Mutating a nanobody against a Sphingomonas OmpR/PhoB-type protein

The surface this nanobody covers combines helix, strand and loop, with polar and nonpolar side chains close together. It belongs to an OmpR/PhoB-type domain-containing protein from Sphingomonas. All structures and binding effects here are computed predictions, and none has been measured.

Target: MDSHCPHCGADQPDRVERFGLIVQRDPGAVYWKGIRYHRPPGEVETLYHLVRRGRASHLTLAMLTVGEDAETDVAKVRICRLRRWLRSLGGEVTISTERGWGYVLERALDANRR

Starting nanobody: QVQLQESGGGLVQAGGSLRLSCKASGITVSSYAMTWYRQAPGKERELVALIIPDGKTLTVDSVKGRFTISRDNVQNTVYLEMNNLKPEDTAVYYCNAMETRTEVQYWGQGTQVTVSS

This is the structural model for those sequences.
Amino acid sequence: MDSHCPHCGADQPDRVERFGLIVQRDPGAVYWKGIRYHRPPGEVETLYHLVRRGRASHLTLAMLTVGEDAETDVAKVRICRLRRWLRSLGGEVTISTERGWGYVLERALDANRR
Amino acid sequence: QVQLQESGGGLVQAGGSLRLSCKASGITVSSYAMTWYRQAPGKERELVALIIPDGKTLTVDSVKGRFTISRDNVQNTVYLEMNNLKPEDTAVYYCNAMETRTEVQYWGQGTQVTVSS
């Protein structure tokens, strides 16, 4: 299923890759070193934004929770769960907090040089 | 040039109501994620309420049931209706517009809300 950019008519990618992480939308799937992992849809969407652009702002992630019952803390819970999951894969890829702005997807080596 | 102009702030007694307005120019509010933030003295700026282009909204727990975000596409204005105000709602309130594709954000200058006990 393709989506279009209304300003330019270009399709938006349903599959993105960064640092060896592959995220696919519709149907949602996450791949690492050739293995498919099942993650909750909200985590898949969160990871998609991090993989596509290398980073995502607090506001962007809050928008994924929009609805009468949605809360901003859900975005932080999703990040916490993704961090734990990435550590279980060996920790080669991490999610760093950029205080006041959002989150950055990094290789563990790059994060240590901070 | 994008401009966001907040108005409607002021001094109000606890339990009272205010309606904040954010009038936009240079953008169409129905095409942006429109957000109210607030910042109390000595605290970090925090999100209060958000409305996205399709009209869905998000309101943080501390003001849920008391504050309502809405927009008027003809007037190109976003509102924050604040009811049952409490002293802890005292802050400068800011309007923000963000295009989700680029994450470019625009900010207003802020309007002061002061709630006395």

Numbering runs sequentially along each chain, without an antibody numbering scheme. Each candidate mutates the parent, the best nanobody so far, and is compared with it. The first parent has no reliable placement on the target, so its contacts are unknown.

Candidate 1. Would L58F/M98V/E99L tighten or loosen the grip on the target? It puts a ring in CDR2, and shortens one side chain and removes a charge in CDR3. Prediction: Loosen it. The nanobody remains unplaced, leaving no contacts to explain why.

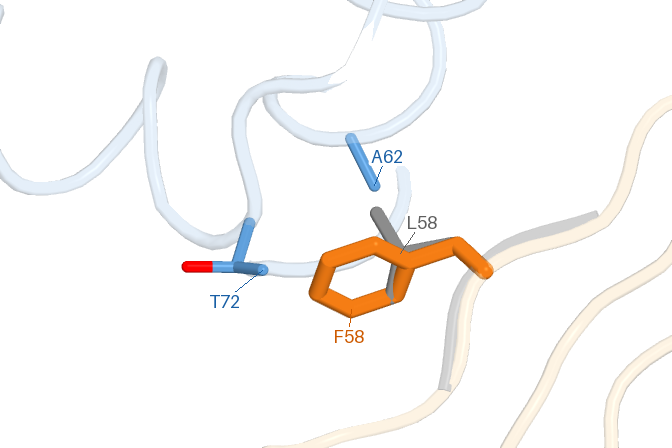
L58F near target Ala62 and Thr72, with the old binder laid onto the new pose (old side chain gray, new orange, target residues blue). Each close-up shows one of several predicted models, with close polar atoms joined by dashes; the text goes by what most predictions agree on, which may be fewer bonds.

Candidate 2. What's the effect of T35N/K56R/L58T on binding? It introduces an amide in CDR1 and, in CDR2, exchanges positive side chains and makes a leucine polar. Prediction: Negative. No dependable pose emerges, and the three effects cannot be separated.

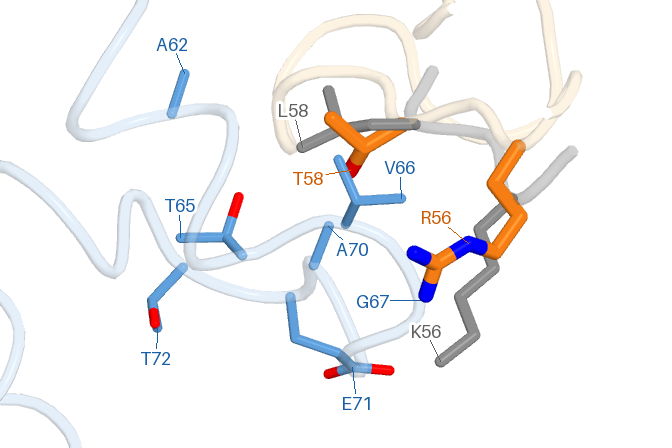
L58T and K56R with target Ala62, Thr65, Val66, Glu71 and Thr72.

Candidate 3. Is T100H/E103Q likely to make the binder stickier? CDR3 gains an imidazole ring and trades an acid for its neutral amide. Prediction: No, likely less sticky. With the placement still uncertain, neither mutation can be singled out.

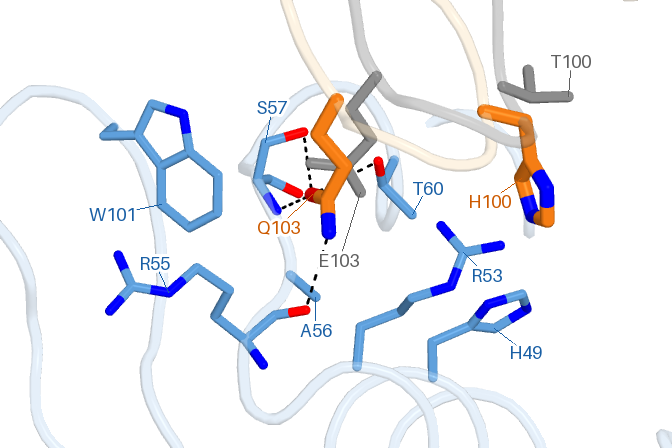
E103Q and T100H with target Arg53, Arg55, Ser57, Thr60 and Trp101.

Candidate 4. Would A33Y, replacing a CDR1 methyl with a large aromatic side chain, tighten or loosen the grip? Prediction: Loosen it. Tyrosine may be too bulky here, though there is no trustworthy pose to confirm that.

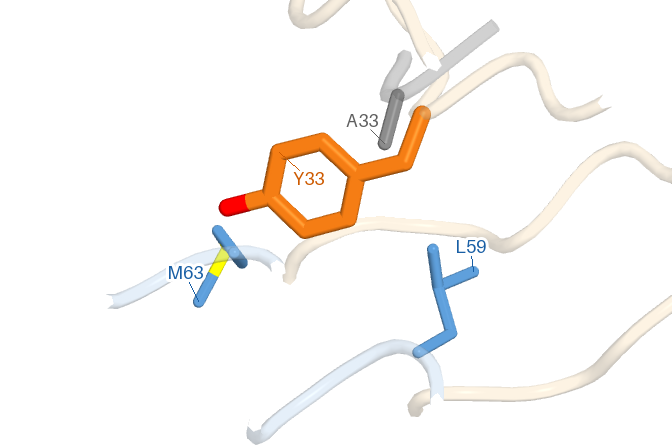
A33Y beside target Leu59 and Met63.

Candidate 5. What's the effect on binding of Q105N, which shortens a CDR3 amide side chain by one carbon? Prediction: Negative. The complex remains ill defined and offers no explanation.

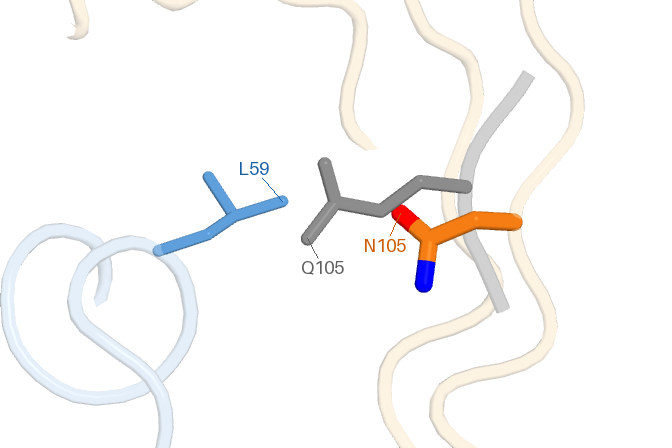
Q105N with target Leu59.

Candidate 6. Is N96S/E103T, which installs two small hydroxyl side chains in CDR3, likely to make the binder stickier? Prediction: No, likely about unchanged. Neither new residue touches the target consistently, and the starting nanobody remains the parent.

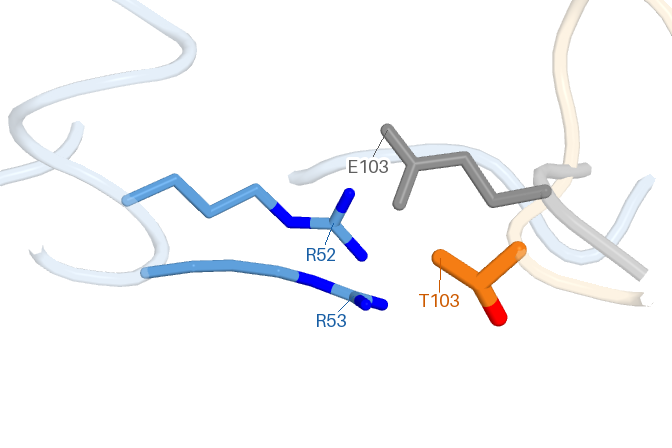
E103T near target Arg52 and Arg53, with the old binder laid onto the new pose.

Candidate 7. Would R101P/E103Q tighten or loosen the grip? It removes two opposite charges from the still unplaced CDR3 and adds a rigid proline. Prediction: Tighten it. A pose emerges in which the backbone of binder Pro101 hydrogen-bonds to target Arg53. Binder Gln103 hydrogen-bonds to the target's backbone at Arg55 and Ser57 and to its Ser57 and Thr60 side chains, while resting against its Ala56 and Trp101. An amide can both donate and accept hydrogen bonds, which suits this strand edge, and proline may steady the loop. E103Q also appears in candidate 3, so the credit goes to the pair. This becomes the parent.

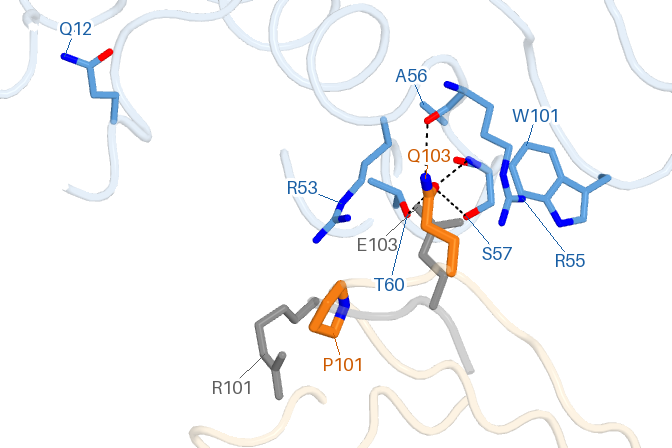
E103Q and R101P with target Arg53, Arg55, Ala56, Ser57, Thr60 and Trp101.

Candidate 8. What's the effect of A33V on binding? The parent's Ala33, in CDR1, lies against target Met63. Prediction: Positive. Valine reaches both Leu59 and Met63 on the target's helix, probably filling a nonpolar space that alanine underfills and tyrosine might overcrowd. The gain comes despite three lost contacts: binder Glu44's salt bridge to target Arg99, binder Leu50 against target Leu59, and binder Ile52 against target Met63. A33V is carried forward.

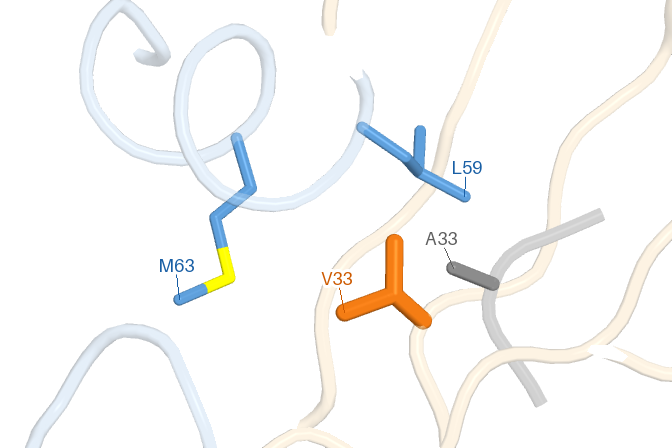
A33V beside target Leu59 and Met63.

Candidate 9. Is T35V/L58I likely to make the binder stickier? Thr35 in CDR1 rests on target Leu59, while Leu58 in CDR2 only grazes target Ala62, Thr65, Val66 and Thr72. Prediction: No, likely far less sticky. The pose becomes unreliable. Both mutations nearly preserve size, so shape or the lost hydroxyl may matter.

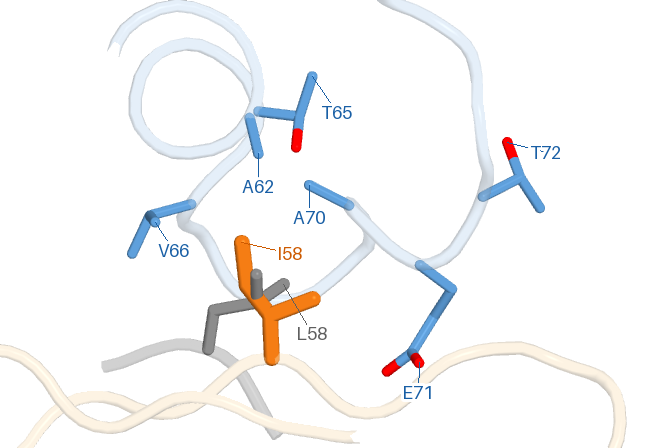
L58I with target Ala62, Thr65, Val66 and Thr72.

Candidate 10. Would D54Y tighten or loosen the grip? Asp54 in CDR2 just brushes target Pro6. Prediction: Loosen it greatly. The nanobody loses its defined placement, a cost that the aspartate's faint contact does not explain.

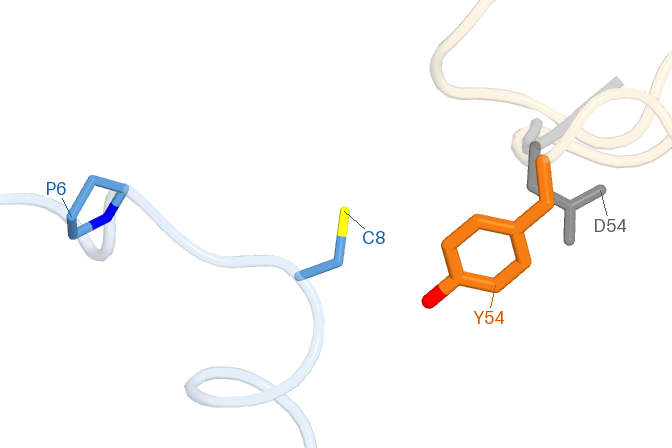
D54Y near target Pro6 and Cys8.

Candidate 11. What's the effect of P53Y/Q103W on binding? Pro53 in CDR2 sits against target Cys8, and Gln103 hydrogen-bonds to target Arg55, Ser57 and Thr60. Prediction: Strongly negative. No convincing pose survives. Tryptophan is unlikely to reproduce the amide's network, although replacing the proline could also disturb CDR2.

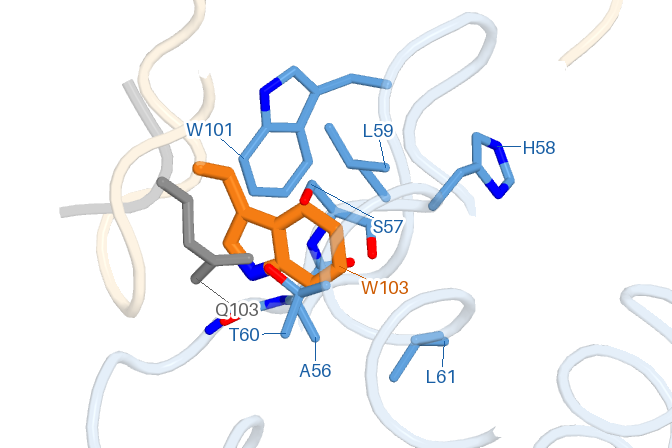
Q103W with target Arg55, Ser57, Thr60 and Trp101, the variant laid onto the earlier design's pose.

Candidate 12. Is M98W/Q103E likely to make the binder stickier? Met98 in CDR3 lies on target Leu59 and Thr60, and Gln103 holds the strand edge. Prediction: No, likely far less sticky. The placement is lost. Charged glutamate cannot donate hydrogen bonds as glutamine does, and a rigid indole may fit the helix less well than flexible methionine. Either could be responsible.

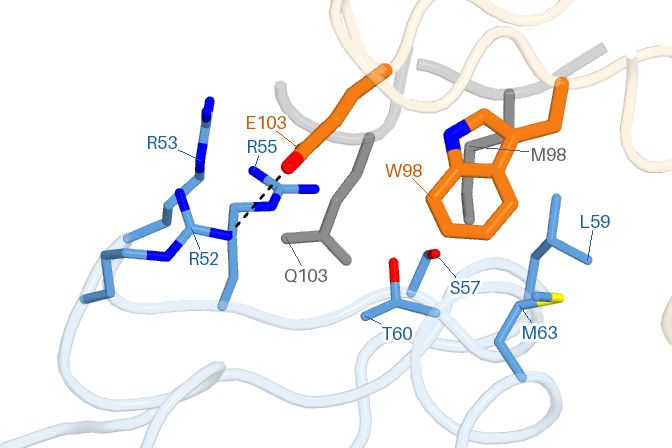
Q103E and M98W with target Arg55, Ser57, Leu59, Thr60 and Met63.

Candidate 13. Would L58Y tighten or loosen the grip? Leu58 skims target Ala62, Thr65, Val66 and Thr72. Prediction: Loosen it greatly. This mutation alone leaves the pose uncertain, suggesting that a lightly touching position can still lack room for a ring.

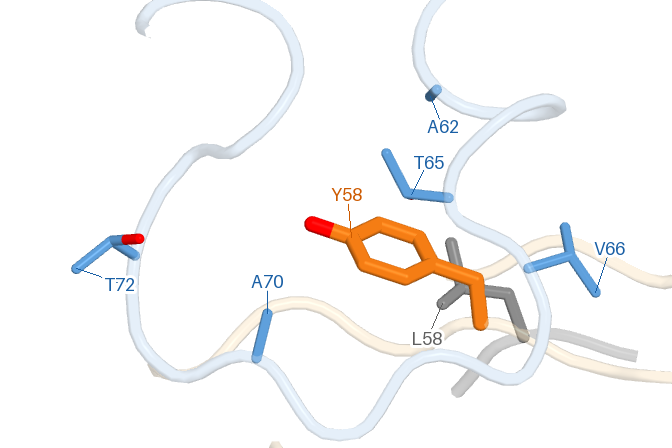
L58Y with target Ala62, Thr65, Val66 and Thr72.

Candidate 14. What's the effect of L50S/L58I/M98V on binding? Leu50 in CDR2 meets target Ala62, Leu58 lightly touches the same area, and Met98 covers target Leu59 and Thr60. Prediction: Strongly negative. The complex is no longer well defined. Shortening two nonpolar side chains plausibly uncovers the helix, but L58I may contribute too.

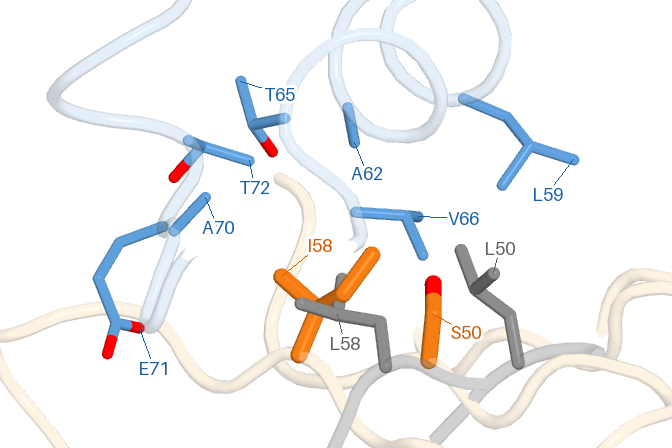
L58I and L50S with target Leu59, Ala62, Thr65, Val66 and Thr72.

Candidate 15. Is D54I likely to make the binder stickier? Asp54 has only its glancing contact with target Pro6. Prediction: No, likely about unchanged. Isoleucine settles against target His7, and binder Ile52 regains target Met63, without a clear benefit. The negative charge appears dispensable, but the parent stays.

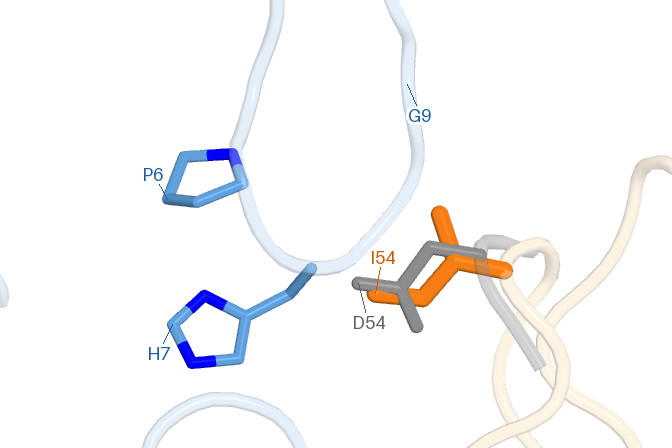
D54I with target Pro6, His7 and Gly9.

Candidate 16. Would D54E/M98Q/T100L tighten or loosen the grip? Asp54 grazes target Pro6, Met98 covers target Leu59 and Thr60, and Thr100 in CDR3 touches target Cys8 and Met63. Prediction: Loosen it greatly. No reliable pose remains. A polar amide against Leu59 or crowding at binder position 100 could explain this, though no mutation is isolated.

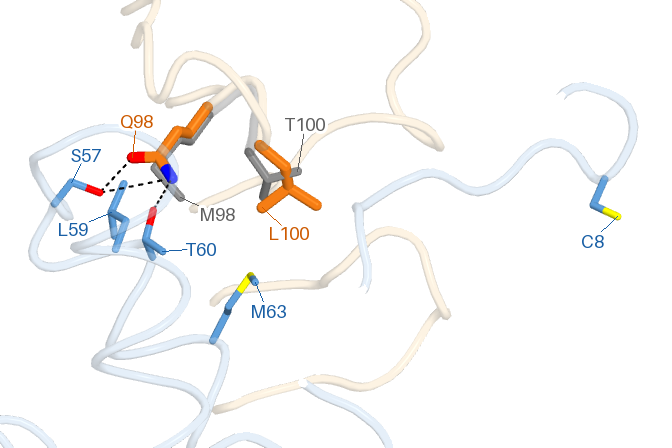
M98Q and T100L with target Cys8, Leu59, Thr60 and Met63.

Candidate 17. What's the effect of L58Y/T100L on binding? Leu58 skims the target around Ala62 and Val66, while Thr100 sits against target Cys8 and Met63. Prediction: Strongly negative. The placement is again uncertain. L58Y does comparable damage alone, so this reveals little about T100L except that it offers no rescue.

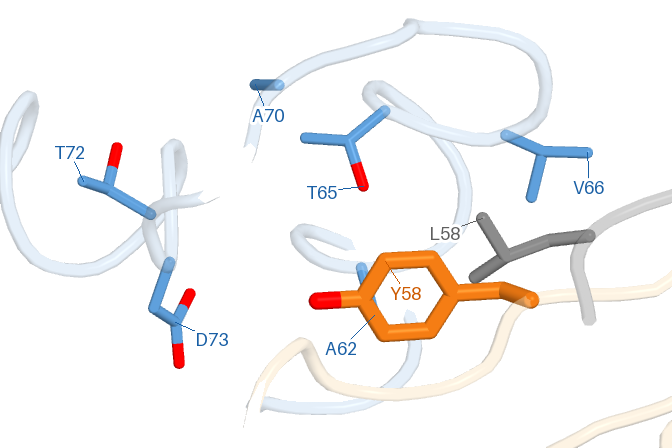
L58Y with target Ala62, Thr65, Val66 and Thr72.

Candidate 18. Is T35A/D54Y/L58M likely to make the binder stickier? Thr35 rests on target Leu59, Asp54 brushes target Pro6, and Leu58 grazes target Ala62, Thr65, Val66 and Thr72. Prediction: Yes, likely stickier. Binder Tyr54 spreads along the target's Pro6, His7, Cys8 and Gly9. Binder Ala35 keeps the Leu59 contact, and Met58 lightly touches target Ala62, Thr65 and Val66. The binder's Glu44 and Leu50 recover target Arg99 and Leu59, respectively, and its Asp61 gains a hydrogen bond to the backbone of target Thr72. Since D54Y alone is strongly unfavorable, the smaller alanine, the flexible methionine or both may let the nanobody settle where the ring fits. All three mutations are kept.

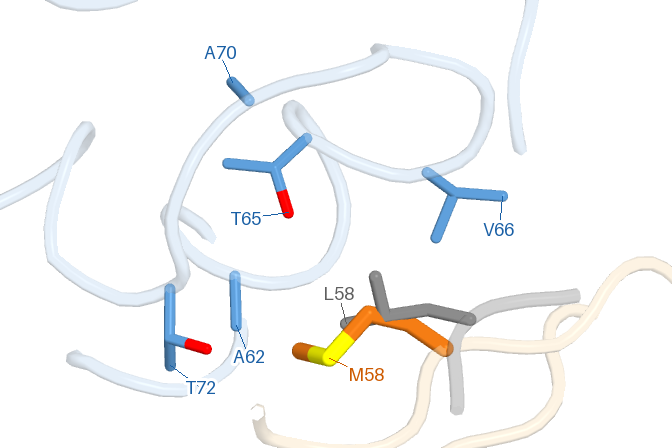
L58M with target Ala62, Thr65, Val66 and Thr72.

The best design overall is candidate 18, which carries A33V/T35A/D54Y/L58M/R101P/Q103 in place of Glu103. It is predicted to bind far better than the starting nanobody, although its modelled interface is only moderately certain.

Final nanobody: QVQLQESGGGLVQAGGSLRLSCKASGITVSSYVMAWYRQAPGKERELVALIIPYGKTMTVDSVKGRFTISRDNVQNTVYLEMNNLKPEDTAVYYCNAMETPTQVQYWGQGTQVTVSS

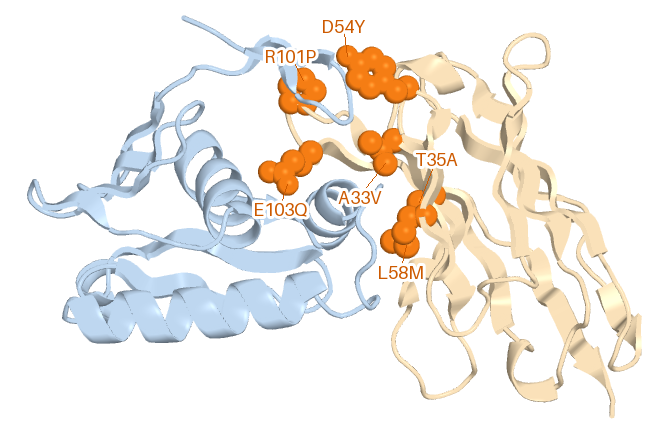
The whole final complex, with the target pale blue, the binder pale orange and the side chains that differ from the start as orange spheres.

What does this target want from a binder? The predictions favor nonpolar cover for its helix around Leu59, supplied by binder Val33, Ala35, Leu50 and Met98. At the target's Arg55 to Ser57 strand, they favor a neutral amide, binder Gln103, together with Pro101, whose backbone meets target Arg53.

The target's Pro6 to Gly9 stretch takes packing from binder Ile52, Pro53, Tyr54 and Thr100, with tyrosine favored only alongside T35A/L58M. Binder Ile52 and Lys56 also cover target Val66. The framework contributes too, with Glu44 pairing with target Arg99, and Val60 and Asp61 holding target Thr72.

The predictions disfavor tyrosine at binder positions 33 and 58, and D54Y on its own. Every candidate that replaces Met98, Thr100 or Gln103 also fares worse, though always with other mutations present, so keeping them is the cautious choice.